# Mutations in a minibinder against RuvC

The starting design is a 75-residue helical minibinder that the modelling cannot place on its target with any certainty. That target is the crossover junction endodeoxyribonuclease RuvC from the Parcubacteria group, possibly a single domain of it.

Target sequence: MKVLGIDPGIERLGWALVESGQKKFRYIDSGTKKTLKSEPIEKRLLDINNFLEGLIKKEKPDVLSIEKVFFSKNVKTALIIGEVRGVALMLSSKYNLKLLEFGPAEIKLAIAGYGGADKKSVHNMLKLTVSLPDKKFLDDETDAIAIACCGVIHSGALQMR

Starting design: NERLFRRVHRRLGRRLKGIKDPEDRIDYIAVLLEAHEVIDELLAQGFSEDEVVERVVEIEVPEFRRLQRERRARQ

Structure prediction before any mutation:
């Protein structure tokens, strides 16, 4: 069970590949996809499409796990994130990936054990439960790893047979 | 049965609220990963979704406590 986790954003899109393992998550890869601010939105969305499609073709995940958008504070930002999410959702259908969507509280509950956890608590728990390499992770990467692990938990078959 | 698993997960989170020790969290994750098979088994036995949620919690809360005790005994 290989999961592609997406932390959607137009300037920076976090992505991570995680696999189910015995009582732990196995890290495969992660990164941040950036787009050019000088490009119009439709070209930035195409750039994201081409990147994600290439990643899906290369890595062949079983599940796409993505954070939901919420209209709590900045409607303009939420709409743009929705457009980025739309690209990912379309690709999940195109490549027959199981689609899982999570709110922030669900991700925190899955990783840290309660929905009100702060980002530091989530990050610390990832260090304990994921086979992370010794490297410096960007915040977008850490968020994408958490989203991917949440997807493993919600889609996983038991690995202890 | 991903929707049903979300119900189970939220119910377990409420029953086990206050898990802040990282080592207890590892045991909790193990229980969550195992719950998928318990759900499938109960559904195959003909239980309703509401009954599955209740029974999974009744199975998994004691299982979490057992794992917790065993791990702490090894310290």
């Amino acid at each position: 069970m290989k999961v592609l986790g997406i932390d959607p954003g137009i300037e920076r899109l976090g992505w991570a590949l995680v696999e189910s393992g015995q009582k732990k998550f196995r890290y495969i890869d992660s990164g941040t996809k950036k787009t050019l601010k000088s490009e119009p939105i439709e070209k930035r969305l195409l750039d994201i499409n081409n990147f994600l499609e290439g990643l899906i073709k290369k890595e062949k995940p079983d599940v796409l796990s993505i954070e939901k958008v919420f209209f709590s504070k900045n409607v303009k930002t939420a709409l743009i994130i929705g457009e980025v999410r739309g690209v990912a959702l379309m690709l999940s259908s195109k490549y027959n990936l199981k689609l899982l969507e999570f709110g922030p509280a669900e991700i925190k509950l899955a990783i840290a054990g309660y929905g009100g956890a702060d980002k530091k608590s989530v990050h610390n728990m990832l260090k304990l439960t994921v086979s992370l390499p010794d490297k410096k992770f960007l915040d977008d990467e850490t968020d994408a790893i958490a989203i991917a692990c949440c997807g493993v938990i919600h889609s996983g078959a038991l690995q202890m047979r | 049965n991903e929707r049903l698993f979300r119900r189970v997960h939220r119910r377990l989170g409420r029953r086990l609220k206050g898990i802040k020790d990282p080592e207890d969290r590892i045991d909790y994750i193990a229980v969550l990963l195992e719950a998928h098979e318990v759900i499938d088994e109960l559904l195959a036995q003909g239980f309703s979704e509401d009954e599955v949620v209740e029974r999974v919690v009744e199975i998994e809360v004691p299982e979490f406590r057992r794992l917790q005790r065993e791990r702490r005994a090894r310290q």

Every structure and change in binding described here comes from computation, not experiment. Each mutant is built on and compared with the reference, the best design up to that point.

Mutant 1. A30D is predicted to boost binding. The binder now takes a defined position, with Asp30 in its second helix forming a salt bridge to Lys24 in a target loop. Alanine offers that lysine no charge, so the new pair plausibly helps settle the binder. This becomes the reference.

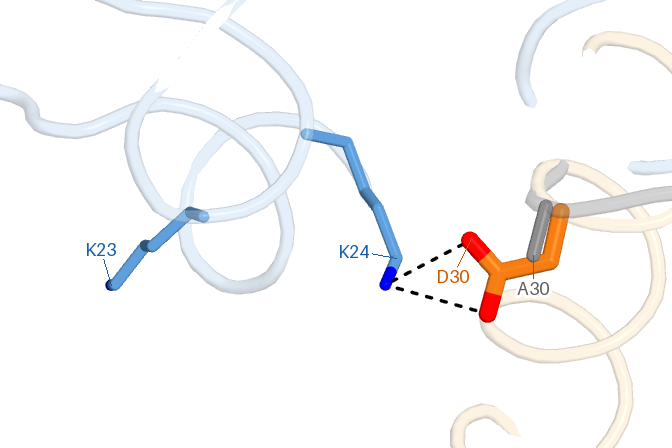
A30D beside target Lys23 and Lys24, with the old side chain in gray, the new one in orange and target residues in blue. Dashes in these pictures mark polar contacts in a single prediction; some don't hold up in repeat predictions, and the text doesn't count them.

Mutant 2. R25Q/E63R ranks far better. Arg25, in the second helix, lay against target Ala112 and Met125 and hydrogen-bonded to the Ala112 backbone. Gln25 keeps both neighbours and bonds instead to the backbone of target Ala110, Ile111 and Gly113; its shorter, neutral side chain seems well matched to this helix end. The binder's loop also engages, Ile19 making a backbone hydrogen bond with target Gly113 and Lys20 meeting target Tyr114, while binder Tyr28 leaves Gly113. Position 63, in the third helix, stays off the target, so Gln25 is the likelier cause, though it is not tested alone. Both mutations are carried forward.

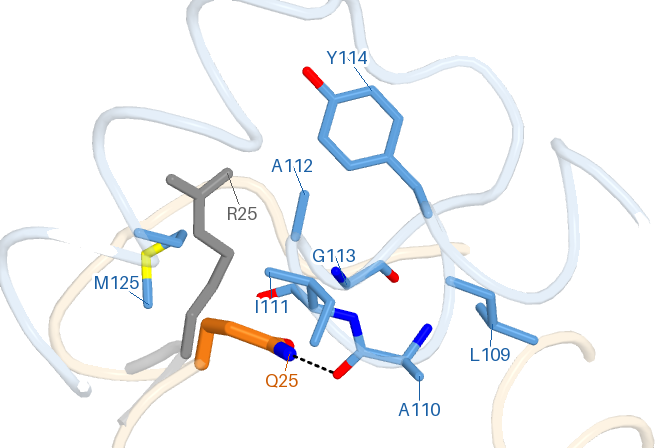
R25Q among target Ala110, Ile111, Ala112, Gly113 and Met125.

Mutant 3. With Q25N/I26L, predicted binding is much weaker. Asn25 has glutamine's amide on a shorter stem and bonds only to the backbone of target Ala112. Next to it, Ile26 rested on target Leu128, whereas Leu26 meets target Lys24 and Met125. The Ile19 bond to target Gly113 disappears too. Either mutation could be responsible, and neither is kept.

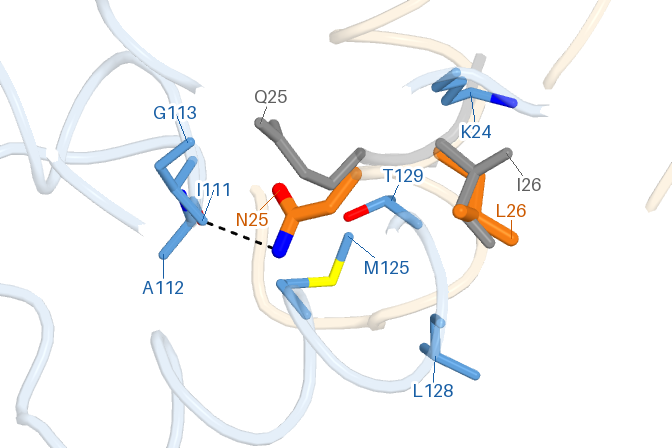
Q25N/I26L near target Lys24, Ala112, Gly113, Met125 and Leu128.

Mutant 4. E2I/I19Y ranks far worse. In the first helix, Ile2 touches target Leu100 and His154 as Glu2 did, but cannot hydrogen-bond to the histidine. Tyr19 lacks the backbone bond to target Gly113, and Lys20 leaves target Tyr114. The bulky ring may displace the binder's loop, although the two mutations are not separated. The reference stands.

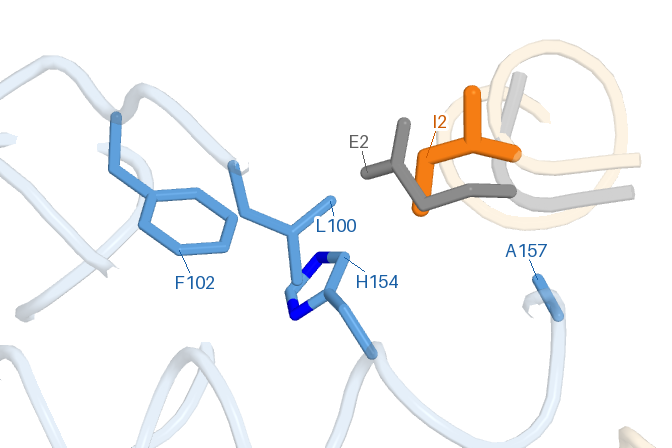
E2I with target Leu100, Phe102, His154 and Ala157.

Mutant 5. D40L is expected to hurt considerably. Asp40, in the second helix, only grazes target Leu158, and Leu40 makes no lasting contact. Farther away, binder Ile19 and Lys20 lose target Gly113 and Tyr114, and Glu2 loses its packing against target His154. The local contacts do not explain so large an effect. Asp40 stays.

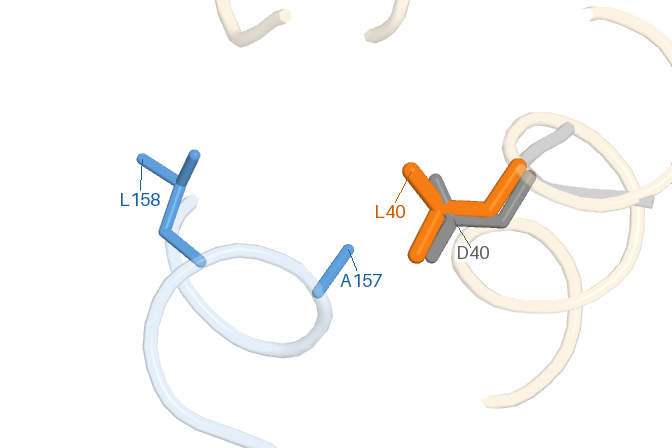
D40L near target Ala157 and Leu158.

Mutant 6. Predicted binding is far weaker for E2L/L33R. Leu2 keeps target Leu100 and His154 as neighbours but gives up the hydrogen bond to His154. In the second helix, Leu33 covered target Ile153, while Arg33 bonds to the backbone of target Gln22 instead. The binder's loop again lets go of target Gly113 and Tyr114. Trading a hydrophobic contact for a charged side chain is a plausible cost, but it is not isolated. The mutant is dropped.

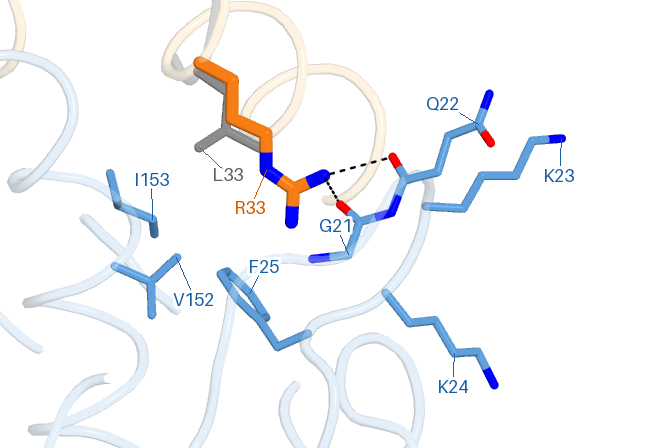
L33R with target Gln22, Lys24, Phe25 and Ile153.

Mutant 7. R6K/I26E ranks far worse, and the binder can no longer be placed reliably. Arg6, in the first helix, had a hydrogen bond to the backbone of target Glu101, a contact with Phe102 and a salt bridge to Glu106. Lysine retains the charge but not the broad guanidinium group that can bridge such partners. Glu26 puts a charge where isoleucine met target Leu128. Either could unsettle the complex, and both are discarded.

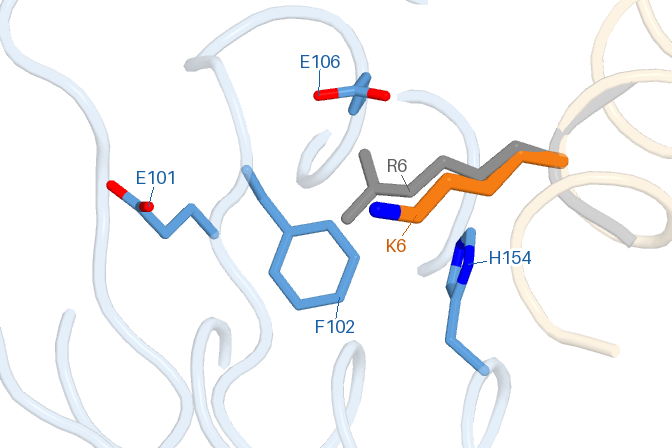
R6K laid onto the earlier design's pose, with target Glu101, Phe102 and Glu106.

Mutant 8. I29V/D40H is predicted to diminish binding sharply. Ile29, in the second helix, touches target Lys24, Phe25 and Ile153, but the smaller Val29 reaches only Phe25. His40 loses the faint contact with target Leu158. Binder Gln25 and Ile19 also lose their bonds to target Ala110 and Gly113, respectively. Thinner packing at position 29 may contribute, though position 40 has already proved sensitive. The reference is unchanged.

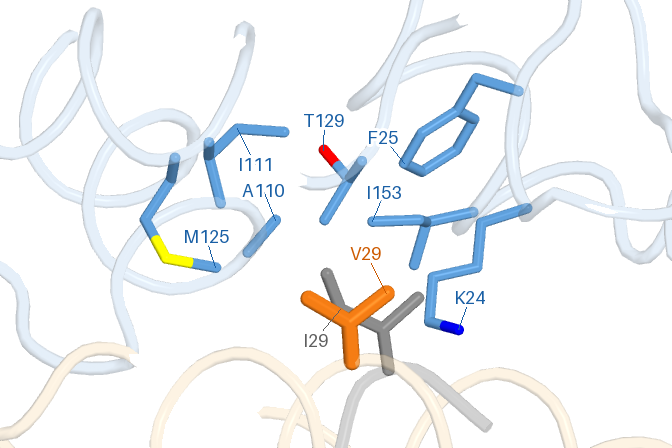
I29V with target Lys24, Phe25 and Ile153.

Mutant 9. R6Y ranks worse. Tyr6 preserves the bond to the target Glu101 backbone and the contact with Phe102, and adds His154, but cannot form the salt bridge to Glu106. Binder Glu2 trades target His154 for a salt bridge with target Lys98. These gains apparently do not repay the losses, so Arg6 remains.

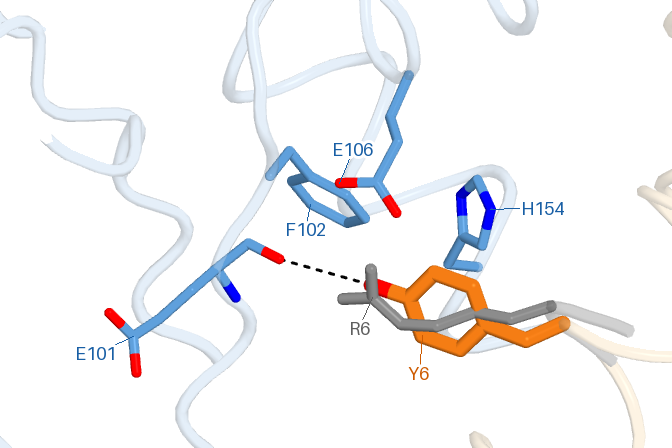
R6Y among target Glu101, Phe102, Glu106 and His154.

Mutant 10. I26L/D27A is expected to hurt. Leu26 again leaves target Leu128 and meets Met125, while neighbouring position 27 has no stable contact in either form. Gln25 exchanges its bond to target Ala110 for one to Ala112, and Ile19 loses target Gly113. Leucine's different branching may shift this end of the helix, though Ala27 could share the blame. Neither is adopted.

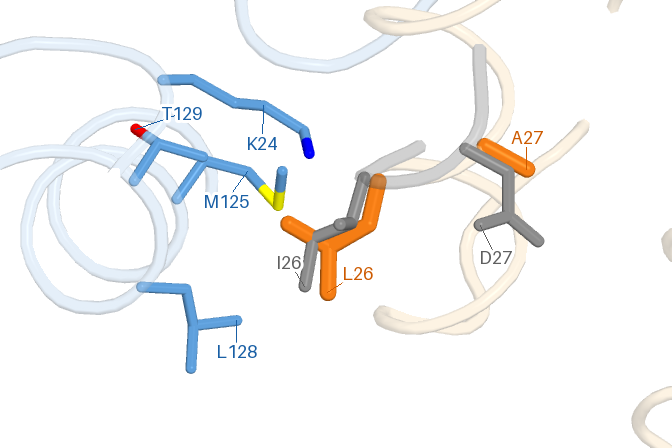
I26L/D27A near target Lys24, Met125 and Leu128.

Mutant 11. For E2N/R6M, predicted binding is weaker. Asn2 keeps target Leu100 but loses His154. Met6 lies against target Glu106 with no charge to pair with it, and gives up target Glu101 and Phe102. The result is consistent with a need for arginine's polar tip, although both positions lose contacts. The reference holds.

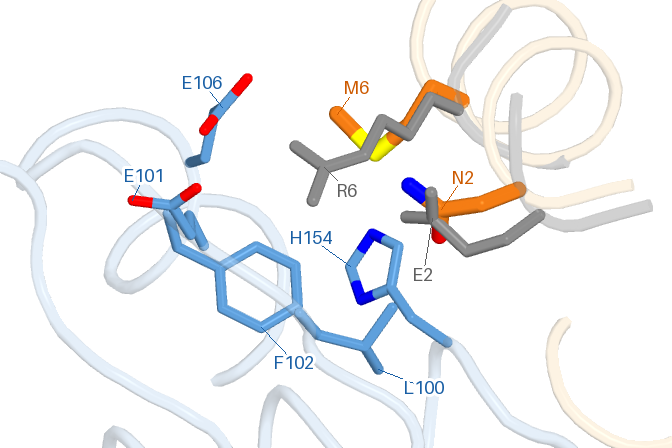
E2N/R6M with target Leu100, Glu101, Phe102, Glu106 and His154.

Mutant 12. E2L/Y28F ranks better. Leu2 forgoes the hydrogen bond to target His154 but adds Ala157 to its contacts with Leu100 and His154. Binder Asn1 and His36 gain hydrogen bonds to the target Ala157 backbone, while binder His9 loses one to His154. Position 28, in the second helix, has no persistent contact as either residue. Leucine seems suited to this largely nonpolar patch, though Phe28 may contribute indirectly. Its presence here also points to Arg33 as the likelier problem in mutant 6. This is the new reference.

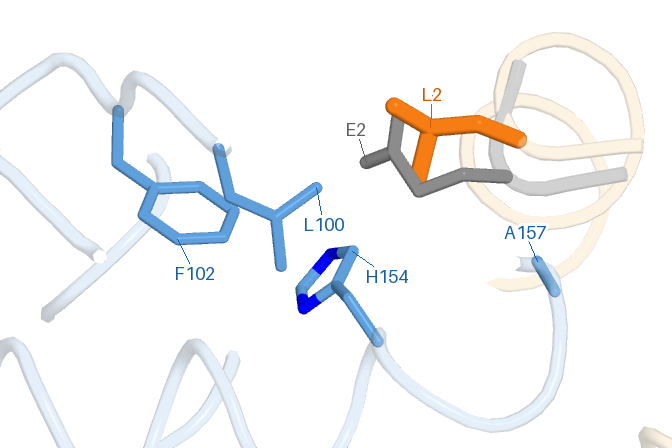
E2L with target Leu100, Phe102, His154 and Ala157.

Mutant 13. I29V on its own is predicted to diminish binding greatly. Val29 again keeps target Phe25 and loses Lys24 and Ile153. Gln25 swaps its bonds to target Ala110 and Ile111 for one to Ala112, and Ile19 releases target Gly113. Removing a single methylene group is enough, which suggests that the fit here helps position the nearby hydrogen bonds. Ile29 is retained.

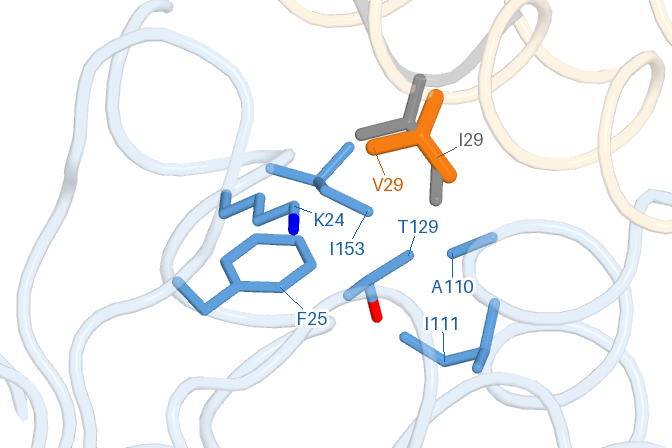
I29V with target Lys24, Phe25, Ala110, Ile111 and Ile153.

Mutant 14. I29L/P62A ranks worse. Leu29 keeps target Lys24, Phe25 and Ile153 and adds Thr129, yet Gln25 and Ile19 lose the same bonds as with valine. Position 62, in the third helix, stays clear of the target. Shape may therefore matter as well as size at position 29, although replacing the proline could have its own effect. Both mutations are set aside.

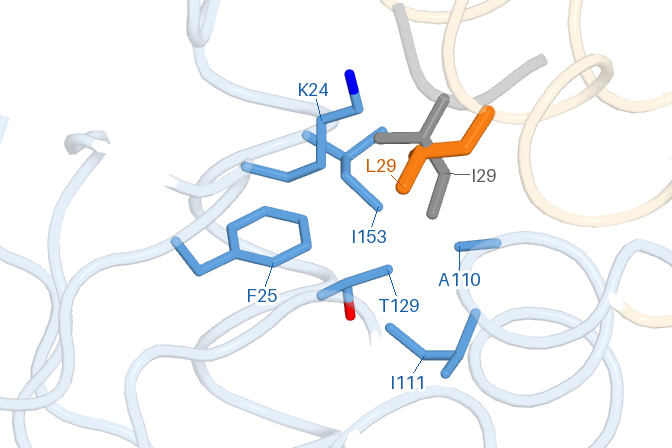
I29L among target Lys24, Phe25, Thr129 and Ile153.

Mutant 15. V56A leaves predicted binding about the same. Neither side chain at this third-helix position engages the target. Binder Asn1 loses its bond to target Ala157 and Ile26 its contact with target Leu128, so those interactions can evidently lapse at little predicted cost. The reference is kept.

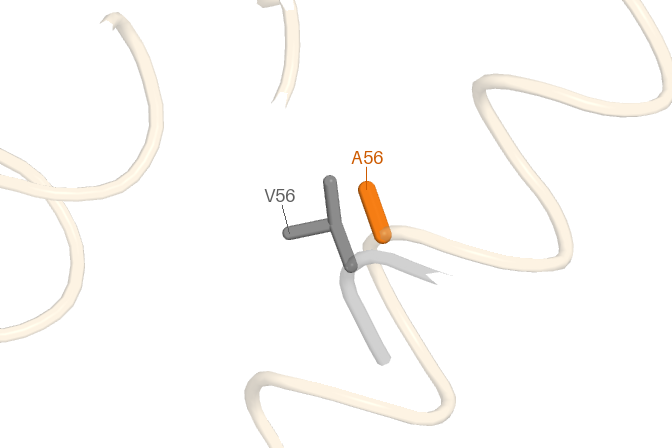
V56A, with no target residue close enough to be drawn.

Mutant 16. R3P/L67M ranks about level with the reference. Position 3 in the first helix and position 67 in the third have no regular target contact before or after. Proline is probably tolerated because a helix's first turn does not need its backbone NH. Neither mutation is carried forward.

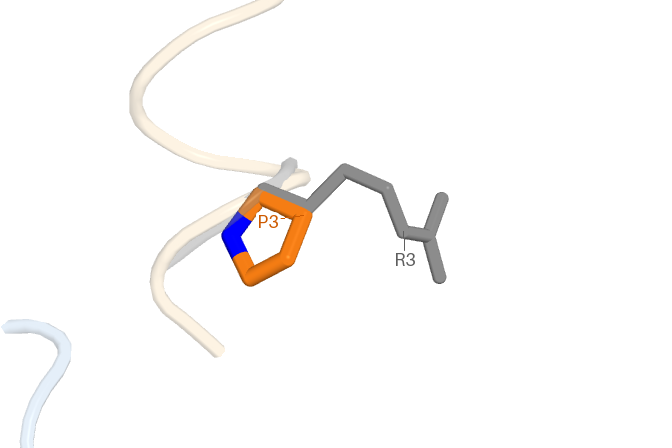
R3P, with no target residue near enough to be shown.

Mutant 17. I26L/I29L is expected to hurt severely. Leu26 exchanges target Leu128 for Met125, and Leu29 adds target Thr129 to its existing partners. Gln25 loses its bonds to target Ala110 and Ile111, and Ile19 its bond to Gly113. Composition is unchanged, so the branching of these side chains appears to matter. Both isoleucines stay.

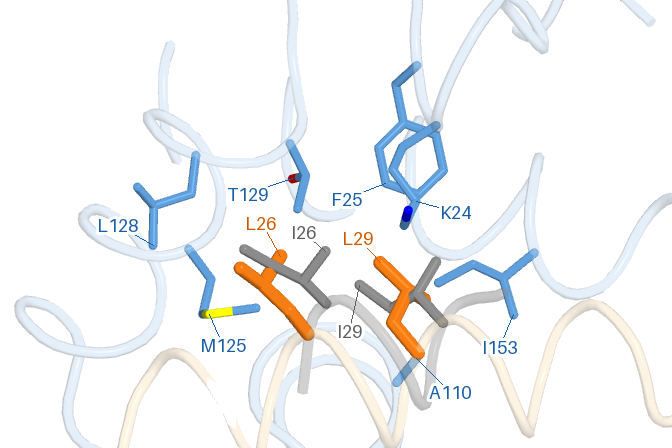
I26L/I29L with target Lys24, Phe25, Met125, Leu128, Thr129 and Ile153.

Mutant 18. I26L/E37R ranks far worse. Leu26 once more moves from target Leu128 to Met125, while position 37 in the second helix engages the target in neither form. Ile19 loses its bond to target Gly113, and Ile29 loses target Phe25. Leu26 is never tested alone, but every mutant carrying it ranks worse. Given mutant 15, a wider shift seems a better explanation than the loss of Leu128 itself. The mutant is not kept.

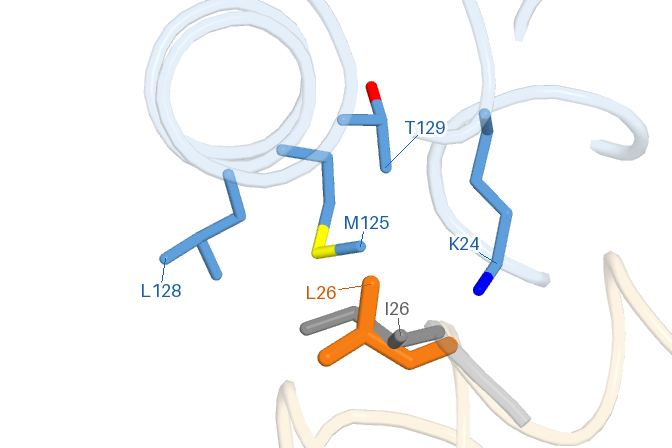
I26L near target Lys24, Met125, Leu128 and Thr129.

Mutant 19. I29L/E49D gives weaker predicted binding. This time Leu29 holds target Lys24 and Ile153 but loses Phe25, and position 49 in the third helix remains away from the interface. Binder Asn1 and Leu2 lose target Ala157, and Ile26 loses target Leu128, although Ile19 keeps its bond to target Gly113. Leucine again seems an imperfect fit, with Asp49's share unresolved. The reference stays as it is.

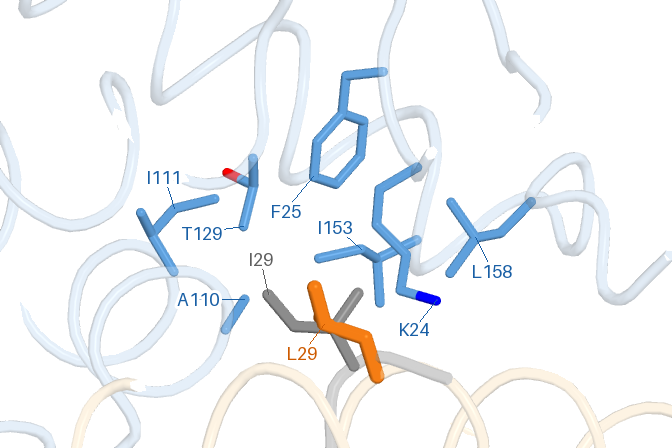
I29L with target Lys24, Phe25, Ile153 and Leu158.

The best design overall is mutant 12, which carries E2L/R25Q/Y28F/A30D/E63R. It ranks far better than the start, and its interface is predicted with confidence.

Final design: NLRLFRRVHRRLGRRLKGIKDPEDQIDFIDVLLEAHEVIDELLAQGFSEDEVVERVVEIEVPRFRRLQRERRARQ

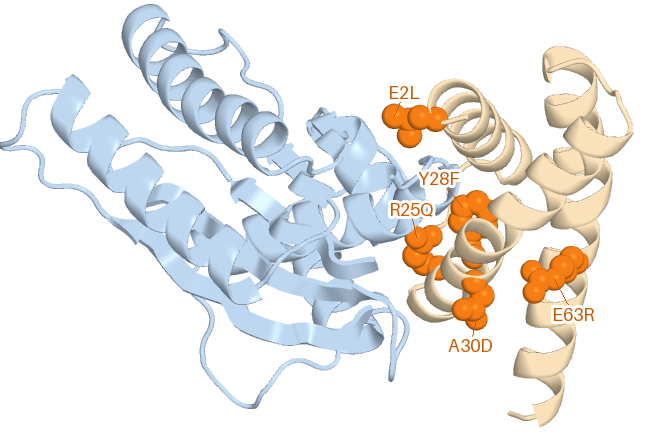
The final complex, with the target in pale blue, the binder in pale orange and side chains that differ from the start as orange spheres.

Against this target, the predictions favor a hydrophobic contact surface bordered by well-placed polar groups. Binder Phe5, Ile29, Leu32 and Leu33 gather around target Ile153, and Leu2 meets target Leu100, His154 and Ala157, with binder His36 bonding to the backbone nearby. Isoleucine is preferred at position 29, and probably at 26. Among the polar positions, the models favor aspartate at 30 for target Lys24, arginine at 6 for target Glu106 and the Glu101 backbone, and glutamine at 25 for the backbone of target Ala110 and Ile111. The backbone bond from binder Ile19 to target Gly113 is worth preserving, since most mutants with weaker predicted binding lose it.

The predictions argue against valine at 29, tyrosine at 6 and leucine at 40, each tested alone. On the evidence of paired mutations, they also disfavor leucine at 26 or 29, asparagine at 25, tyrosine at 19 and a new charge at 26 or 33. Additional hydrophobic contacts are unlikely to help if they displace the hydrogen bonds to the target's backbone.